Client: The target is the three component ABC system middle component from Acinetobacter.

Target sequence: MKKNYYIYNNEAISCCVLMSVLKLNEKIDYARFFLILPYLLDNRTVSILNSKKTILFEDLLKEGNAFYNFNNRFISLLPVTINCLVMLSDINFIRLDNQRNIYISLDLKDFPVFENSKRLVEIEKAIPVFLELTKNYSTEYLYKISGVQL

Starting minibinder: MSPTIYDVFKRILRALMSNPKFASLRDELQDAMELVEELEDDGDSDVVEVIDEIISGILDILLGRSSFDDDDDDDDEDDVDKFFDRFRSRA

The two are predicted to dock like this:
């Protein structure tokens, strides 16, 4: 009983992060969606995004080890993002189209935050900054500079 | 030493095929496994295209590709997509 609750709580933070991104950017292509958790579940990246400095995406690359071990984080978080997509689609929180895009469902734009952990609060603050920094880059370019390798 | 993206997708597919919730989808998941193996063997693929192809295949299976009610699978898939497009009709 408690073990099942604990397992679902770990994915709940991930689902909250993904839904918070979709609230601010209502349409995201599949490949781009899979970059969200590797960046935003990394505490170093969140700390840099929440710094009081005005930053550019290039500054994120230079300022620290935000991309440290990114490919391993990307690989380990693939199943987490897939599980979140299946779960969110099963409860009709998201929809997919035939052009490989993910949408928030119109009825749930006011998706409630289930948990106010300190970590989730810090991630939520970083989301608008992350989206602003990445909006001018193509998905292909983001994958290239992230160093994702087959 | 380190797992490749292909190794991770194969692991995901094996876990899905072992899950009783998805037992009725085992043949489709095996087809997705063969797609992953085929993309791995091709060896000259763009990372985004590989990820899009594999993810799309997995999600189409898990999230309700049309069943085999008739012989024209393309029409069934189009009907589902048209249903969602009706509610999101902004292109």
């Amino acid at each position: 009983m408690k073990k099942n609750y604990y397992i679902y709580n770990n994915e709940a933070i991930s689902c909250c992060v993904l839904m918070s991104v979709l609230k601010l950017n209502e349409k995201i292509d599949y490949a781009r969606f899979f970059l969200i958790l590797p960046y935003l579940l990394d505490n170093r990246t969140v700390s840099i995004l929440n710094s009081k400095k005005t930053i550019l995406f290039e500054d994120l690359l230079k300022e620290g080890n935000a991309f440290y071990n990114f490919n391993n984080r990307f690989i380990s978080l693939l199943p987490v993002t897939i599980n979140c997509l299946v779960m969110l689609s099963d409860i009709n929180f998201i929809r997919l189209d035939n052009q490989r895009n993910i949408y928030i469902s119109l009825d749930l734009k006011d998706f409630p935050v289930f948990e106010n952990s300190k970590r989730l609060v810090e991630i939520e603050k970083a989301i608008p900054v992350f989206l602003e920094l990445t909006k001018n880059y193509s998905t292909e370019y983001l994958y290239k500079i992230s160093g994702v390798q087959l | 030493m380190s797992p490749t993206i292909y190794d991770v997708f194969k692991r995901i597919l094996r876990a899905l095929m072992s899950n009783p919730k998805f037992a009725s989808l085992r043949d489709e998941l095996q087809d997705a496994m063969e797609l992953v193996e085929e993309l791995e063997d091709d060896g000259d693929s763009d990372v985004v295209e590989v990820i899009d192809e594999i993810i799309s295949g997995i999600l189409d299976i898990l999230l309700g590709r049309s069943s085999f009610d008739d012989d024209d699978d393309d029409d069934d898939e189009d009907d589902v997509d048209k249903f969602f497009d009706r509610f999101r009709s902004r292109a």

Consultant: Every structure and binding outcome here is a computational prediction, and none comes from an assay.

Client: Is the variant with binder mutations I55K and S56G predicted to bind better?

Consultant: No, predicted far worse. In binder helix 3, I55 rests against target Y30, F34 and I82, and S56 against target Y30 and R100. The variant has no reliable placement. Burying a charge could be costly, and glycine could loosen the helix, but their effects aren't separated.

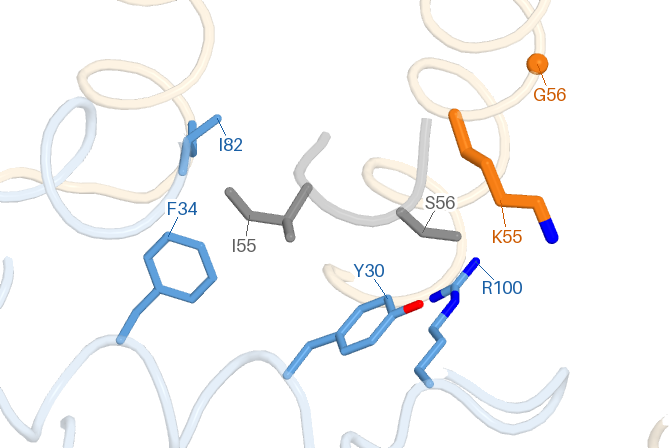
I55K and S56G overlaid on the earlier pose, with old side chains gray, new ones orange, and target Y30, F34, I82 and R100 blue. Dashes in these pictures mark polar contacts in a single prediction; the text goes by what most predictions agree on, which may be fewer bonds.

Client: Rank K21E against the current lead: which binds more strongly?

Consultant: Neither; they are predicted to be equivalent. The pose moves and some helix contacts drop away, but neither residue at this binder loop position holds a steady contact, which may be why reversing the charge is tolerated.

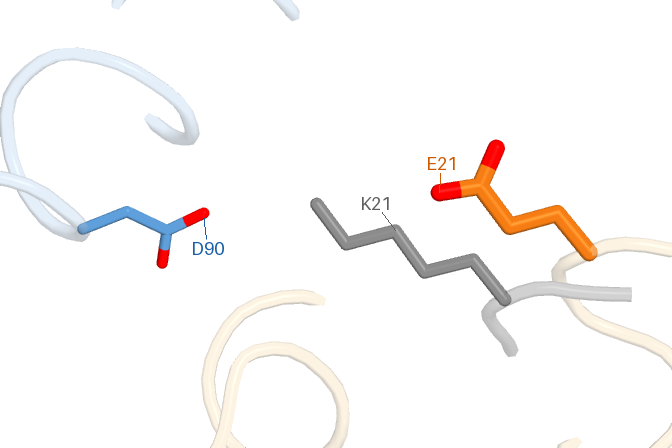
K21E, shown with target D90.

Client: Is E53K likely to hurt the interaction?

Consultant: No, it is expected to stay the same. Glutamate and lysine both only graze target R100, apparently too lightly for their charge to matter.

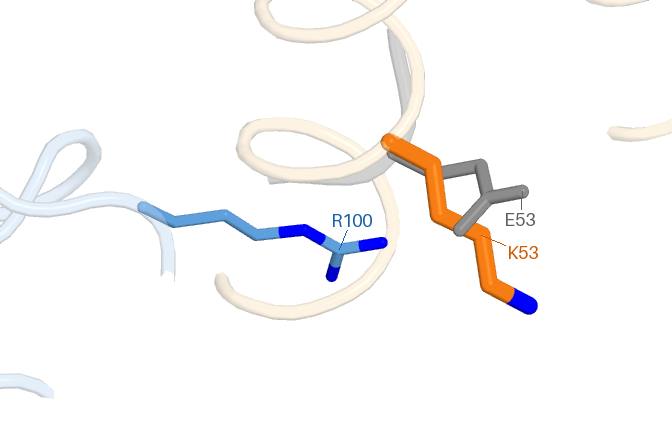
E53K beside target R100.

Client: What's the verdict on I55Y?

Consultant: Unfavourable, with far weaker predicted binding and no dependable pose. The patch formed by target Y30, F34 and I82 accommodates isoleucine but probably lacks room for a large ring tipped with a hydroxyl.

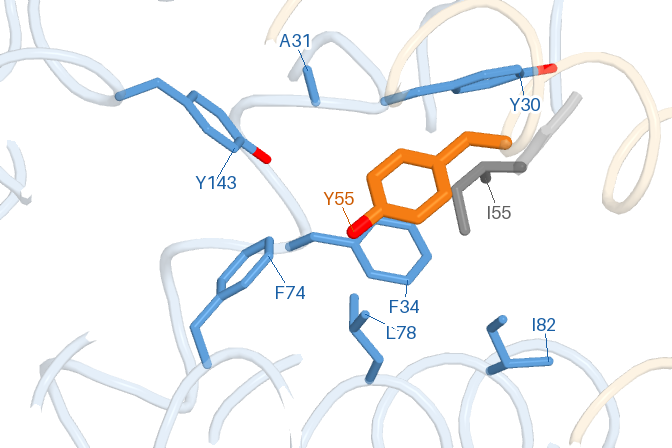
I55Y among target residues including Y30, F34 and I82.

Client: Do V8L and L63Q together compromise binding relative to the current lead?

Consultant: Yes, severely, in the prediction. Binder V8 touches target I75 and L78, while binder L63 covers target V86, S89 and L96. No trustworthy pose remains. Glutamine may suit that mostly nonpolar patch poorly, though the larger leucine could also contribute.

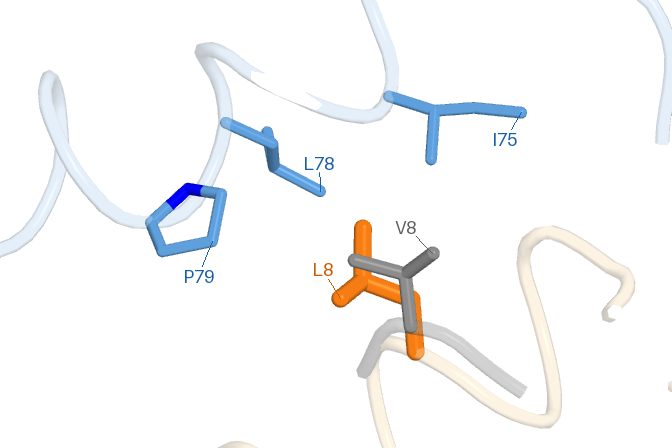
V8L near target I75, L78 and P79.

Client: Is the S45V and F84K variant worth synthesizing for tighter binding?

Consultant: Probably not; modelled binding looks unchanged, although the pose moves. Binder position 45 only brushes target L150 before and after, and binder position 84 makes no lasting contact either way.

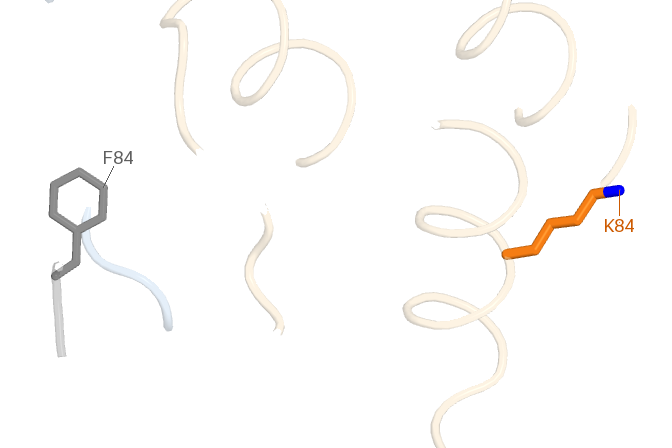
F84K, with the old binder overlaid on the new pose and no target residue close enough to draw.

Client: Is I51P predicted to be the better binder?

Consultant: No, predicted far worse, without a reliable pose. Binder I51 leans on target F74. Proline shortens the side chain and removes a backbone hydrogen bond donor, so it plausibly disrupts both that contact and helix 3.

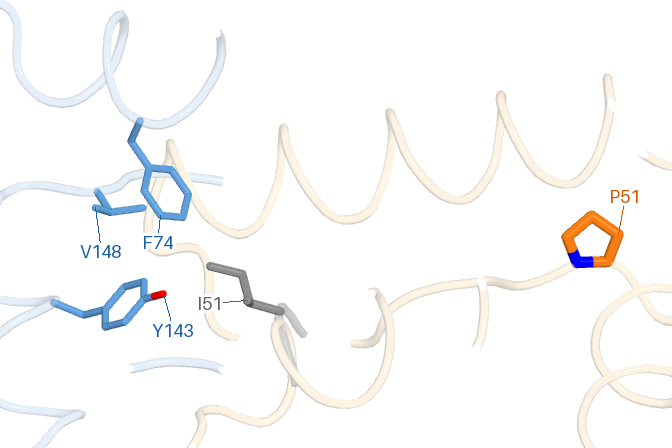
I51P overlaid on the earlier pose, with target F74, Y143 and V148.

Client: Which binds more strongly, L62F or the current lead?

Consultant: The current lead is predicted stronger. Both side chains meet target V86, but the ring may fit awkwardly, since the binder repositions. A new backbone hydrogen bond between binder I5 and target L150 doesn't compensate.

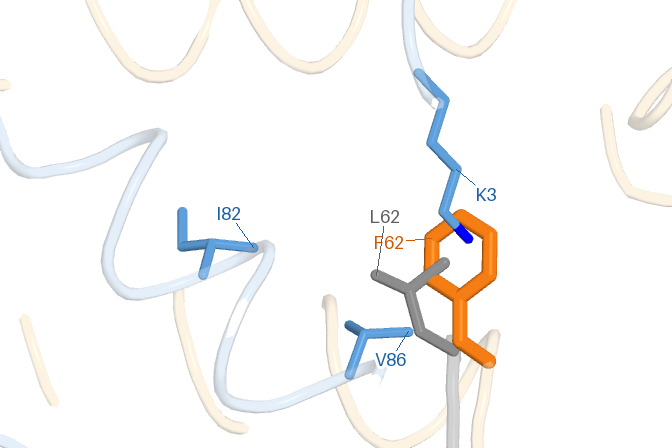
L62F with target K3, I82 and V86.

Client: Are S56W and I58W together likely to hurt?

Consultant: Yes, they are expected to hurt badly. Binder position 56 trades target Y30 for N98 while keeping R100, and binder position 58 stays on target I82. The added bulk seems to displace the helix: binder I55 leaves target I82, and binder L59 leaves target Y30 and L85.

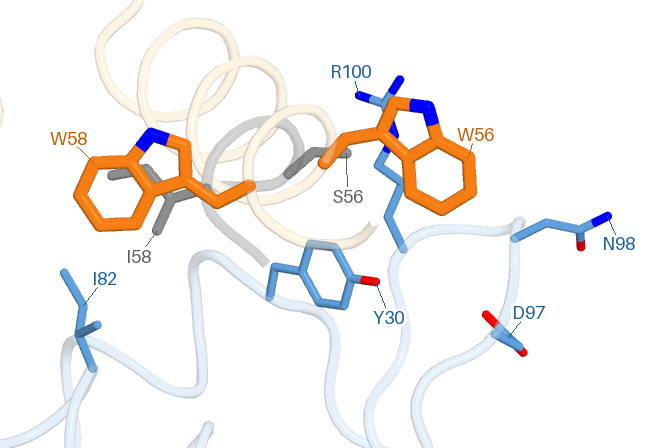
S56W and I58W with target Y30, I82, N98 and R100.

Client: What's the verdict on S45V alone?

Consultant: Neutral, with computed binding unchanged. The pose adjusts, but valine, like serine, merely skims target L150, so its extra nonpolar surface seems to go unused.

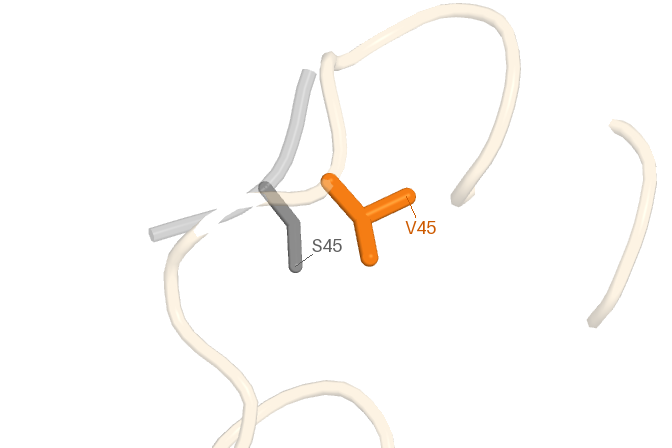
S45V, with no target residue near enough to show.

Client: Do V8Y and L62F together compromise binding?

Consultant: Yes, predicted binding is far weaker. Binder position 8 keeps target I75 but loses L78, and binder F62 stays on target V86. Binder V47 and L59 also lose target V148 and L96, respectively. Since L62F alone costs less, tyrosine probably adds harm, perhaps through its bulk.

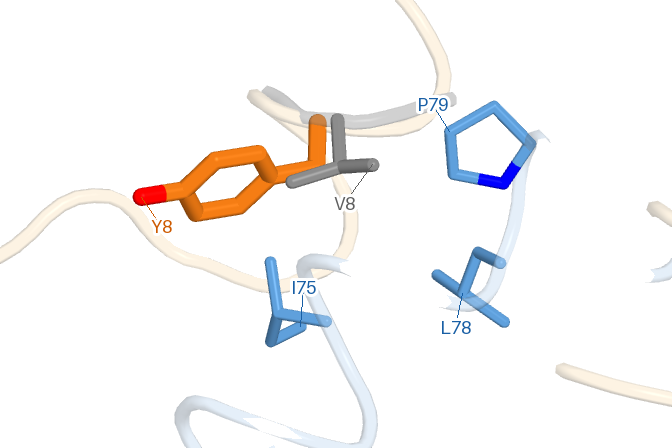
V8Y beside target I75, L78 and P79.

Client: Is V48A worth synthesizing if my goal is tighter binding?

Consultant: Yes, likely worth it: predicted binding improves, and it replaces the starting design as the current lead. Valine touches target T139, E140 and Y143, and alanine keeps the latter two. A smaller side chain may let its neighbours settle differently. Binder D52 swaps a hydrogen bond to target A31's backbone for a salt bridge with target R100, binder D46 reaches target E140, and binder I5 gains a backbone hydrogen bond with target L150. Some packing on target L78 and I82 is lost.

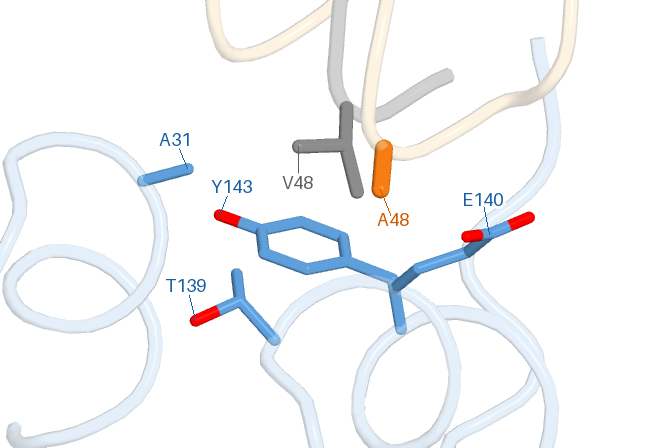
V48A with target A31, T139, E140 and Y143.

Client: Is adding V47P and D52S predicted to give a better binder?

Consultant: Yes, predicted better, and both join the current lead. Binder position 47 keeps target L150 but releases V148, and binder S52 hydrogen bonds to target R100 in place of the salt bridge. Binder V8 and I55 regain target L78 and I82, respectively, though binder I12 loses target L78 and binder K21 loses a salt bridge to target D90. Proline is generally easier to accommodate near a helix's start, as here, but neither mutation can be credited alone.

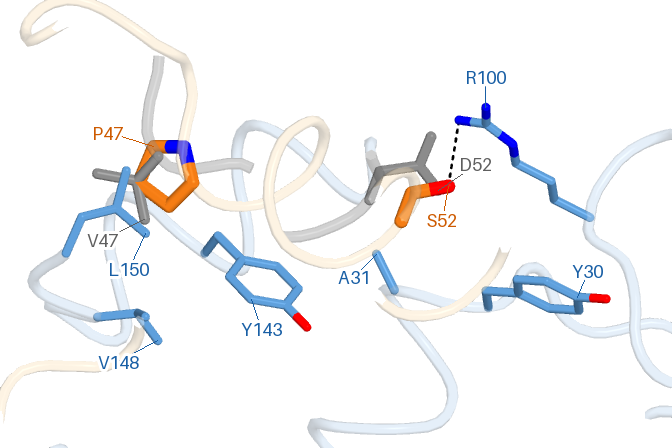
V47P and D52S with target residues including R100, V148 and L150.

Client: Rank Y6I with S52W against the current lead.

Consultant: The current lead is predicted to bind far more strongly. Binder position 6 still touches target L150, while binder W52 presses against target A31 and R100 without serine's hydrogen bond. The pose shifts, gaining some contacts but shedding others with target I82, T139 and E140. Crowding by tryptophan is plausible, though losing the tyrosine may matter too.

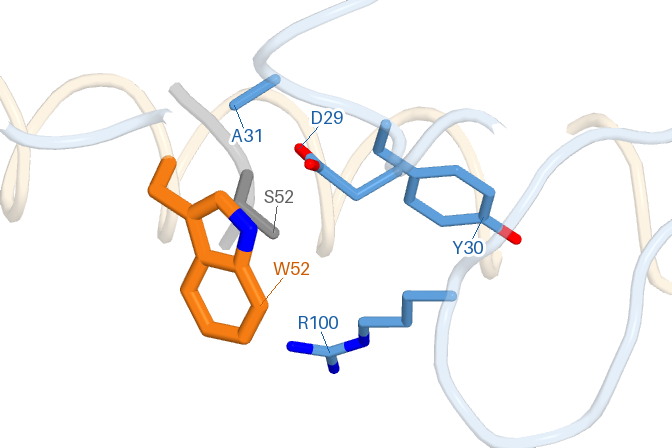
S52W near target D29, Y30, A31 and R100.

Client: Is I55A likely to hurt the interaction?

Consultant: No, it is predicted to stay about the same, so the current lead keeps I55. Alanine retains target F34 but loses Y30 and I82. New contacts may compensate, including binder F9 on target I82 and binder V8 on target P79. This position seems to tolerate shrinking better than enlargement, though the tyrosine variant comes from an earlier lead.

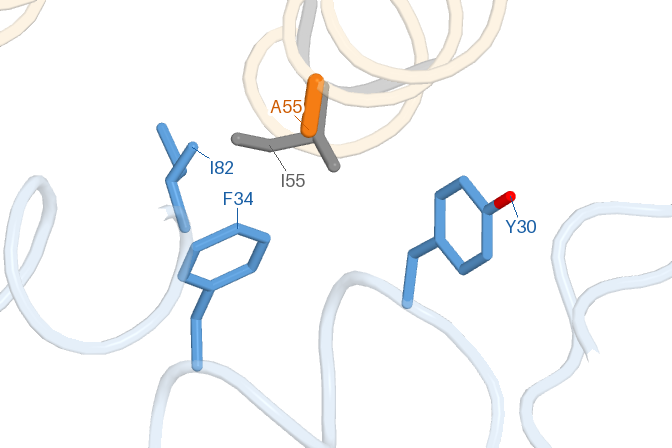
I55A with target Y30, F34 and I82.

Client: What's the verdict on V8Q?

Consultant: Favourable: predicted binding improves, and the mutation is kept. Glutamine preserves valine's contacts with target I75 and L78, adds P79, and hydrogen bonds to the I75 backbone. Its slim chain can apparently lie along the nonpolar surface while its amide finds a partner. Binder I12 also regains target L78, and binder I51 reaches target A31.

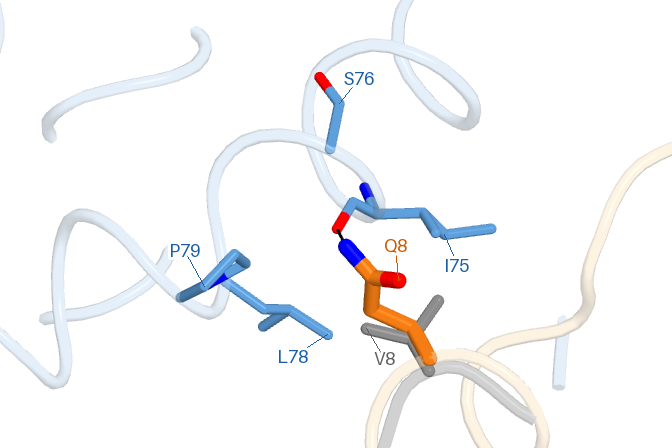
V8Q with target I75, S76, L78 and P79.

Client: Which design comes out best overall?

Consultant: The one carrying V8Q, V47P, A48 from V48A, and D52S. It is predicted to bind far better than the start, with a confidently modelled interface.

Final sequence: MSPTIYDQFKRILRALMSNPKFASLRDELQDAMELVEELEDDGDSDPAEVISEIISGILDILLGRSSFDDDDDDDDEDDVDKFFDRFRSRA

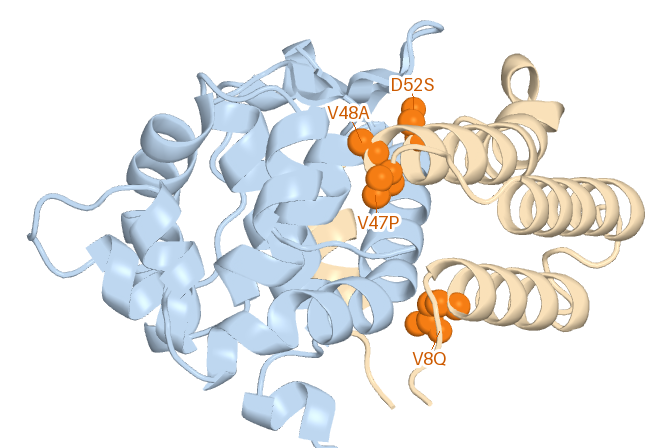
The final complex, with the target pale blue, the binder pale orange and the changed side chains as orange spheres.

Client: What does this target want from a binder?

Consultant: The predictions favor a broad nonpolar face. On binder helix 3, I51, I55, I58, L59, L62 and L63 cover target Y30, F34, F74, I82, V86 and L96. On helix 1, binder I5, Y6, F9 and I12 cover target I75, L78, P79 and L150. Binder F83 and F87 add aromatic packing in the final model, though no variant tests them.

Around that face, they favor a small side chain at binder position 48, glutamine at 8 to reach the target backbone, and proline at 47 paired with a hydrogen bonding serine at 52. They disfavor tyrosine at binder position 55, phenylalanine at 62 and proline at 51. Large rings at 8, 52, 56 or 58, lysine at 55 and glutamine at 63 also look risky, though that evidence comes from paired mutations.